The target is the bacterial addiction module antidote protein of the HigA family.

Target sequence: MIPENRLPTSPGEILLEEFLKPLGITQTMLATHLSIPVRRVNDIVKGKRAVSLETAQLLAGAFRTTPQFWMNAQTAHDLATHRIEVEVEPLVKVA

Starting nanobody (VHH), numbered sequentially along the chain: QVQLQESGGGLVQPGGSLRLSCAASGRTSGVIGSSWFRQAPGKEREFVAVALGIRSTTFYADSVQGRFTVSRDDAKNTVYLQMNSLKPEDTAVYYCAILILRSPSSWSHYWGQGTQVTVSA

Computed backbone of the complex, before any changes:
Amino acid sequence: MIPENRLPTSPGEILLEEFLKPLGITQTMLATHLSIPVRRVNDIVKGKRAVSLETAQLLAGAFRTTPQFWMNAQTAHDLATHRIEVEVEPLVKVA
Amino acid sequence: QVQLQESGGGLVQPGGSLRLSCAASGRTSGVIGSSWFRQAPGKEREFVAVALGIRSTTFYADSVQGRFTVSRDDAKNTVYLQMNSLKPEDTAVYYCAILILRSPSSWSHYWGQGTQVTVSA
């Protein structure tokens, strides 16, 4: 059973597991449809390349999502994987 | 909840044609892709065709390119697979699958029960 949400899942993993595989779409088919190099799709899927604003718009067109969906997934993944370890005190005291 | 029902399978001679239908019922808004897969006895399920997006961009497995055509009728919530020039190796159970986007962060996959296509010499 596939969960409705997986956090913090990379946008590349979401693309592969939730969009491409269920429809039988290969990375080459997607790349051809988007008119981009297959290596760009592969690097995104592998997590070696972030989803850019351009790519988010292309994916949104292909899958009828918003571009914001892909950008938000990228941001959530980045925040989970690049956490700072310092705690920062608020500039103002709580009321 | 969505249910998918395939129909249109049957027995056909080589060189013949069949049209498969996959009717979706229930909460069907938000379909972003509709695919056909097939599974022959003793083999893994394999991709056949997909109709993707509003413009129904299509892709086909190499083995069926030029012989099969996928199409959609959104008013009827139905996807079709027109199969021409059928060969014995096309014999399989054919399944439809859809991907539905419910919200910006929620999607669901649904599969039909399958319909048998038999191409006998």

The structures and the changes in binding described here are all computer predictions, with nothing measured at the bench.

## Design 1: position 32

The swap p.Ile32Tyr, in the nanobody's CDR1 loop, sends computed binding down. In the starting design, Ile32 rests against target Phe19, Phe63 and Arg64, a largely hydrophobic spot that suits an aliphatic side chain. With tyrosine there is no reliably predicted complex, so the new contacts are unknown, though the ring may be too bulky. The starting sequence remains the working design, the one on which further swaps are made.

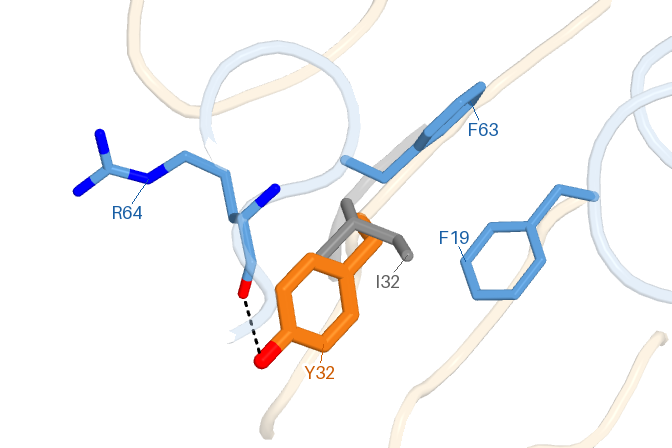
The p.Ile32Tyr swap, with the old side chain in gray, the new one in orange, and target Phe19, Phe63 and Arg64 in blue. Only one of the repeated predictions is pictured each time, with dashes for its possible hydrogen bonds; the discussion ignores those that don't recur across predictions.

## Design 2: positions 52, 54 and 107

Combining p.Leu52Ile and p.Ile54Val in CDR2 with p.Trp107Gln in CDR3 gives a design that underperforms in silico. Both CDR2 residues keep their target partners: Ile25 and Phe63 for position 52, and Arg64 for position 54. Binder Trp107 covers target Ile14, Glu18, Phe19 and Phe69 and hydrogen-bonds to Glu18, whereas glutamine only lies against Glu18 and Phe19. That smaller footprint may contribute, but its effect cannot be separated from the CDR2 swaps. None is kept.

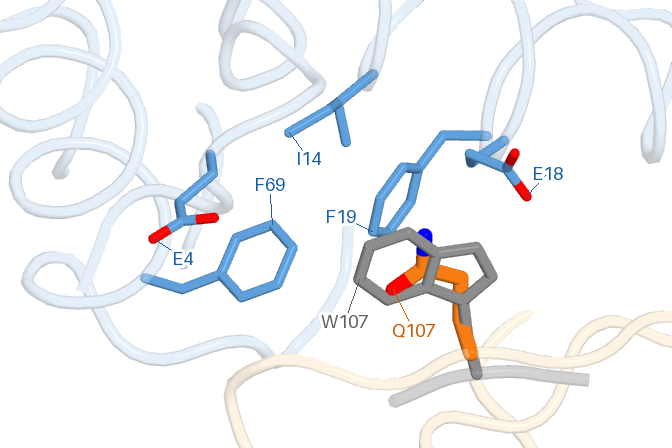
The p.Trp107Gln swap beside target Ile14, Glu18, Phe19 and Phe69.

## Design 3: position 31

With p.Val31Ile in CDR1, computed binding is essentially unchanged. Either residue hydrogen-bonds to target Arg64 through its own backbone, which probably explains why an extra side-chain carbon matters so little. The working design retains Val31.

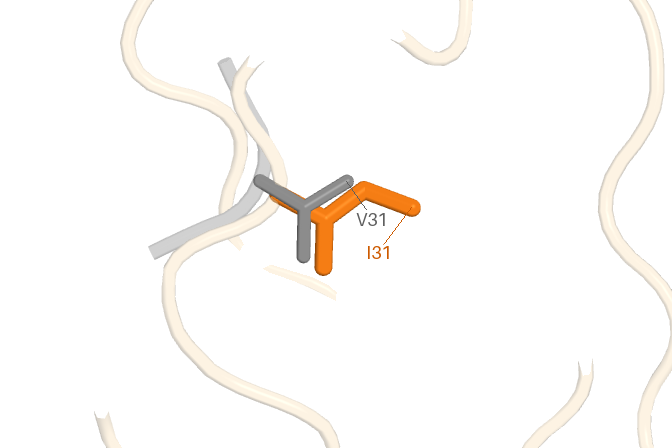
The p.Val31Ile swap, with no target residue near enough to be drawn.

## Design 4: positions 32, 35 and 105

Together, p.Ile32Phe, p.Ser35Leu and p.Ser105Asn are expected to reduce affinity sharply. Binder Ser35, in CDR1, sits against target Leu23 and hydrogen-bonds to its backbone, a bond that a leucine side chain cannot make. Position 32 again receives a ring, while Ser105 in CDR3 only grazes target Phe69. The CDR1 swaps seem the likelier causes, although the variant has no dependable predicted placement to inspect. All three are dropped.

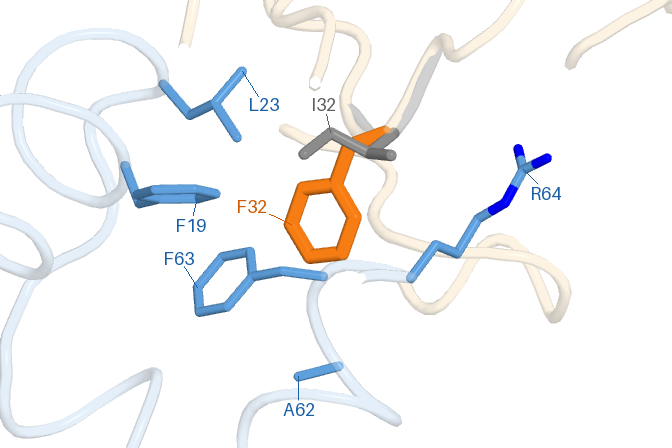
The p.Ile32Phe swap, overlaid on the earlier pose, near target Phe19, Leu23, Phe63 and Arg64.

## Design 5: positions 52, 99, 104 and 105

This design carries p.Leu52Lys, p.Leu99Ile, p.Pro104Ser and p.Ser105Asp, and computed binding falls steeply. Binder Leu52 normally meets target Ile25 and Phe63, where burying a lysine's charge would probably be costly. In CDR3, Leu99 lies against target Phe19 and Leu23, and isoleucine branches differently. Binder Pro104 and Ser105 merely brush target Phe69. The new arrangement is too uncertain to test these ideas, and the working design stands.

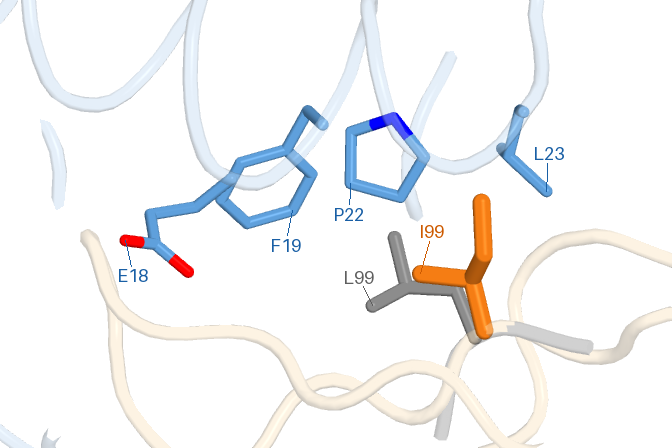
The p.Leu99Ile swap, overlaid on the earlier pose, with target Glu18, Phe19, Pro22 and Leu23.

## Design 6: positions 31, 35, 59 and 106

The set p.Val31Leu, p.Ser35Asp, p.Phe59Tyr and p.Ser106Tyr underperforms badly in silico and is discarded. No trustworthy complex emerges, so only the old contacts offer clues. Aspartate at binder position 35 would bring a negative charge close to the backbone of target Leu23. Tyrosine adds a hydroxyl to the CDR2 ring that leans on target Met29 and His33. Either could be disruptive, whereas binder Ser106 has no consistent contact to lose.

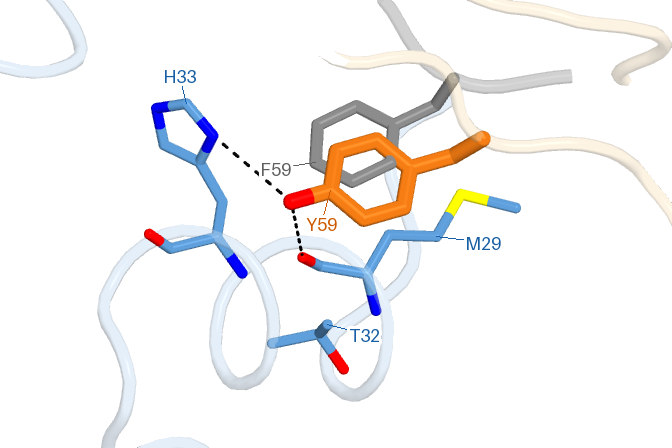
The p.Phe59Tyr swap next to target Met29, Thr32 and His33.

## Design 7: position 52

On its own, p.Leu52Phe sends computed binding up. The leucine touches target Ile25 and Phe63, while the phenylalanine touches Ile25 and His33. A broad, flat ring plausibly fills the space between the target's aliphatic Ile25 and aromatic His33 more fully, while keeping the site nonpolar. Because nothing else changes, the gain belongs to this swap, and Phe52 enters the working design.

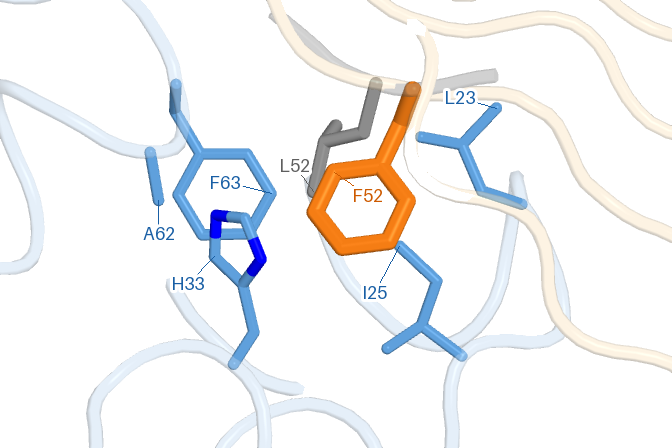
The p.Leu52Phe swap among target Leu23, Ile25, His33, Ala62 and Phe63.

## Design 8: positions 32, 54, 101 and 107

With p.Ile32Val, p.Ile54Pro, p.Leu101Arg and p.Trp107Gln, the nanobody outperforms the working design in silico. The contacts do not readily explain why. Binder Val32 keeps only target Phe63, and Pro54 skims target Gly61, Ala62 and Arg64. In CDR3, Arg101 meets target Thr65 and Phe69, where leucine meets Arg64 and Thr65. Binder Gln107 again covers less than tryptophan, Ser105 eases away from target Phe69, and binder His109 loses its hold on target Glu18.

All four swaps are carried forward. Notice that p.Trp107Gln also appears in design 2, with the opposite outcome: a group's result says little about any one member.

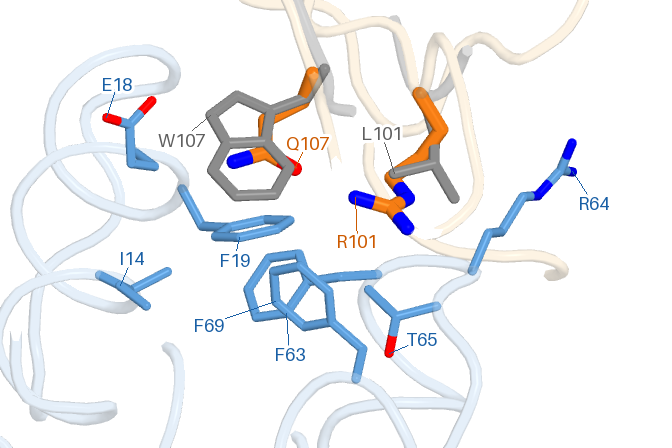
The p.Trp107Gln and p.Leu101Arg swaps with target Glu18, Phe19, Arg64, Thr65 and Phe69.

## Design 9: positions 32, 35, 99 and 105

Introducing p.Val32Tyr, p.Ser35Asn, p.Leu99Phe and p.Ser105Thr is expected to reduce affinity greatly. Binder Tyr32 reaches target Leu23, Phe63 and Arg64. Binder Asn35 keeps the hydrogen bond to target Leu23 but no longer nestles against it, and Phe99 trades target Phe19 for Pro22 while still touching Leu23.

Other contacts come and go: binder Arg101 gains a hydrogen bond to the backbone of target Phe63, while framework Phe37 parts from target Gly24. Three enlarged side chains around target Leu23 may be distorting the fit. The swaps are not kept.

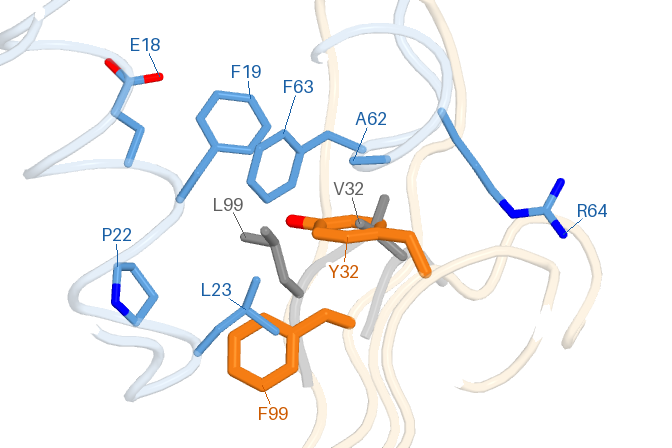
The p.Val32Tyr and p.Leu99Phe swaps near target Phe19, Pro22, Leu23, Phe63 and Arg64.

## Design 10: positions 32, 52 and 101

After p.Val32Ile, p.Phe52Ile and p.Arg101Leu, computed binding goes far down. Binder Ile32 regains target Phe19 and Arg64. However, Phe52, which in the working design now spans target Ile25, His33 and Phe63, gives way to a residue that reaches only Ile25. Binder Leu101 holds target Thr65 but loses Phe69. The losses at positions 52 and 101 are plausible causes, and the working design stays as it is.

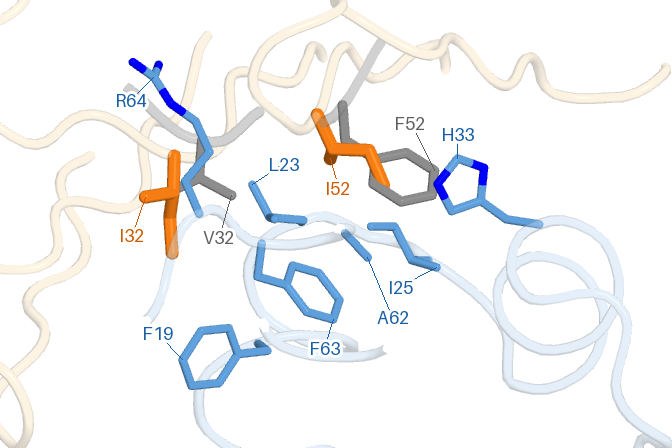
The p.Phe52Ile and p.Val32Ile swaps with target Phe19, Ile25, His33, Phe63 and Arg64.

## Design 11: position 35

The single swap p.Ser35Trp underperforms by a wide margin in silico. Serine fits closely against target Leu23, with its hydroxyl bonded to the backbone there. The tryptophan variant cannot be placed with confidence, and the simplest inference is that its large side chain has no room. Ser35 stays, now with evidence from a swap made alone.

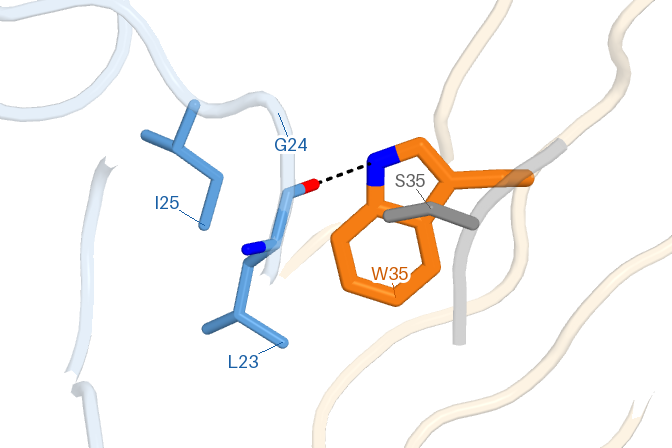
The p.Ser35Trp swap beside target Leu23, Gly24 and Ile25.

## Design 12: positions 57, 59, 99 and 104

Here the swaps are p.Thr57Glu, p.Phe59Met, p.Leu99Phe and p.Pro104Gln, and computed binding drops heavily. The nanobody is modelled in a different orientation. In CDR2, Thr57 hydrogen-bonds to target His33, but glutamate finds no stable partner. Position 59 leaves target Met29, Thr32 and His33 for Phe69, position 99 moves to target Glu13 and Glu17, and the backbone of binder Gln104 bonds to target Glu4. These new contacts probably reflect the loss of the original fit, and nothing is carried forward.

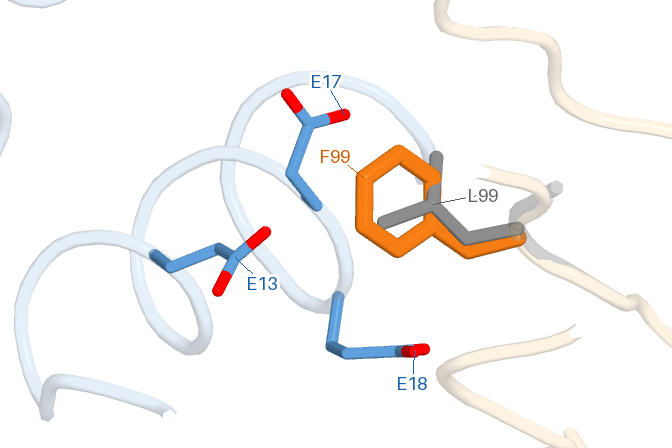
The p.Leu99Phe swap, with the old binder overlaid on the new pose, near target Glu13, Glu17 and Glu18.

## Design 13: positions 31, 32, 99 and 101

The combination of p.Val31Tyr, p.Val32Pro, p.Leu99Tyr and p.Arg101Leu is expected to reduce affinity severely. Its binding geometry is unresolved, leaving several possible reasons. Proline could reshape CDR1 beside the backbone bond to target Arg64. Tyrosine at position 99 could crowd target Phe19 and Leu23, and leucine at 101 lacks arginine's reach across target Thr65 and Phe69. The working design is unchanged.

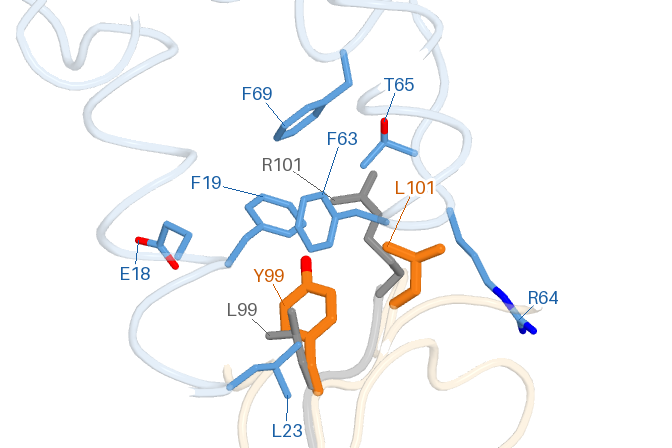
The p.Arg101Leu and p.Leu99Tyr swaps, overlaid on the earlier pose, with target Phe19, Leu23, Thr65 and Phe69.

## Design 14: positions 31, 59, 99 and 104

A design bearing p.Val31Ile, p.Phe59Tyr, p.Leu99Ala and p.Pro104Ile strongly underperforms in silico and yields no credible complex. The first swap is neutral in design 3, which points toward the others. Alanine at position 99 would remove most of the hydrophobic surface offered to target Phe19 and Leu23. Binder Tyr59 appears in a second large decline, but again in company, so its role is uncertain. All four are set aside.

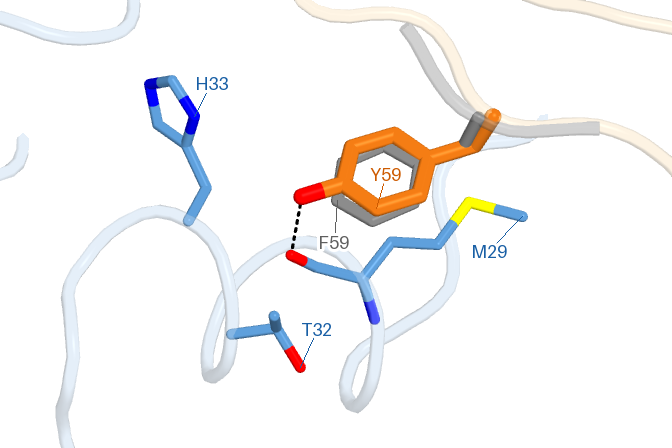
The p.Phe59Tyr swap facing target Met29, Thr32 and His33.

## Design 15: positions 35, 57, 59 and 101

With p.Ser35Asp, p.Thr57Ile, p.Phe59Met and p.Arg101Ser, computed binding plunges. These swaps remove the binder hydroxyls that bond to target Leu23 and His33, the ring that covers target Met29 and Thr32, and the long side chain beside target Thr65. With so much altered and no reliable structure, the blame cannot be divided. None is adopted.

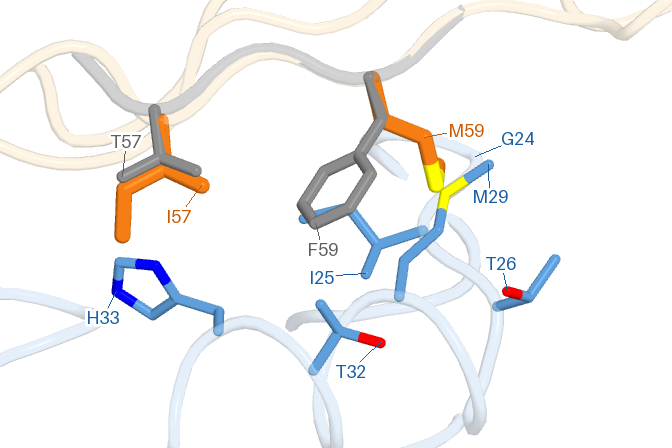
The p.Phe59Met and p.Thr57Ile swaps, overlaid on the earlier pose, near target Ile25, Met29, Thr32 and His33.

## Design 16: positions 56, 57 and 109

The swaps p.Ser56Gly, p.Thr57Ser and p.His109Val are together expected to enhance affinity. The contacts change too little to give a clear reason. Binder position 56 has no lasting partner before or after, Ser57 preserves the hydrogen bond to target His33, and Val109 in CDR3 takes over histidine's place against target Pro22. Binder Pro54 does settle onto target Gly61. Glycine may let CDR2 adjust, and valine may better suit the target's nonpolar proline ring. All three join the working design.

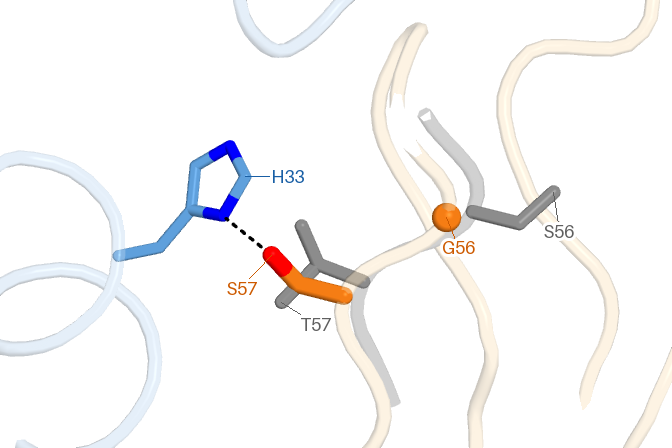
The p.Thr57Ser and p.Ser56Gly swaps with target His33.

## Design 17: position 101

The lone reversion p.Arg101Leu drives computed binding sharply down. Binder Arg101 now lies along target Arg64 and Thr65, whereas leucine touches only Thr65. A new contact between binder Pro54 and target Arg64 does not make up the difference. Two arginines cannot form a salt bridge, so the benefit may come from length, or from a polar tip that tolerates a partly exposed site. The result suggests that Arg101 contributes to the gain in design 8, and it is retained.

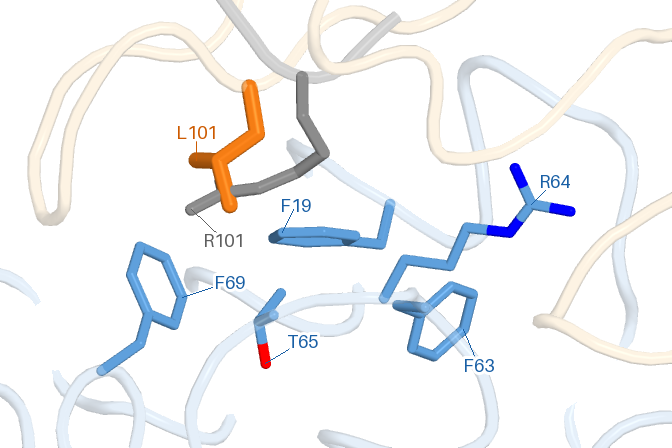
The p.Arg101Leu swap among target Phe19, Phe63, Arg64, Thr65 and Phe69.

## What the predictions favor

Design 16 is the best overall and far outperforms the starting nanobody in silico. It carries p.Ile32Val, p.Leu52Phe, p.Ile54Pro, p.Ser56Gly, p.Thr57Ser, p.Leu101Arg, p.Trp107Gln and p.His109Val.

Final sequence: QVQLQESGGGLVQPGGSLRLSCAASGRTSGVVGSSWFRQAPGKEREFVAVAFGPRGSTFYADSVQGRFTVSRDDAKNTVYLQMNSLKPEDTAVYYCAILIRRSPSSQSVYWGQGTQVTVSA

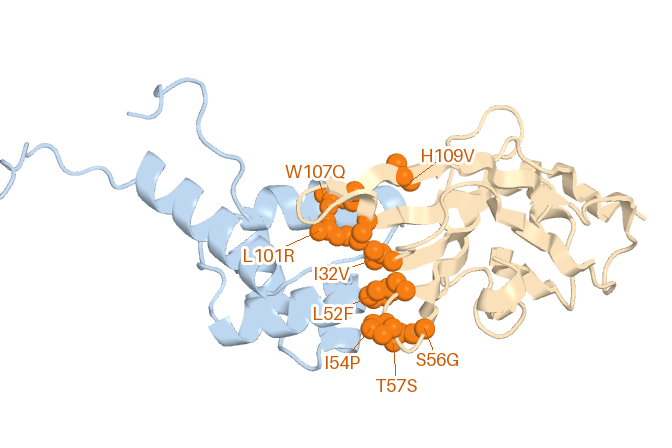
The whole final complex, with the target in pale blue, the binder in pale orange, and side chains that differ from the start as orange spheres.

The predictions favor a closely fitted hydrophobic cover over target Phe19, Leu23, Ile25, Met29 and Phe63. The binder supplies it through Val32, Val50, Phe52, Phe59 and Leu99, helped by framework Phe37 and Phe47. Single swaps give the firmest guidance: a small serine at position 35 to bond with the backbone of target Leu23, an aromatic ring at 52 beside target Ile25 and His33, and a long arginine at 101 along target Arg64 and Thr65. Position 32 appears to prefer a modest aliphatic residue.

Grouped swaps give weaker support for leucine at binder position 99, phenylalanine at 59, and a small hydroxyl side chain at 57 to bond with target His33. Glutamine can serve at 107, where it ends up hydrogen-bonded to target Glu18, and valine at 109 against target Pro22. Position 31 holds target Arg64 through its backbone and accepts valine or isoleucine.

The predictions argue most directly against bulk at binder position 35, tyrosine at 32 and leucine in place of Arg101. More tentatively, they disfavor charge at 35, 52 or 57 and any change of size or shape at 59 or 99.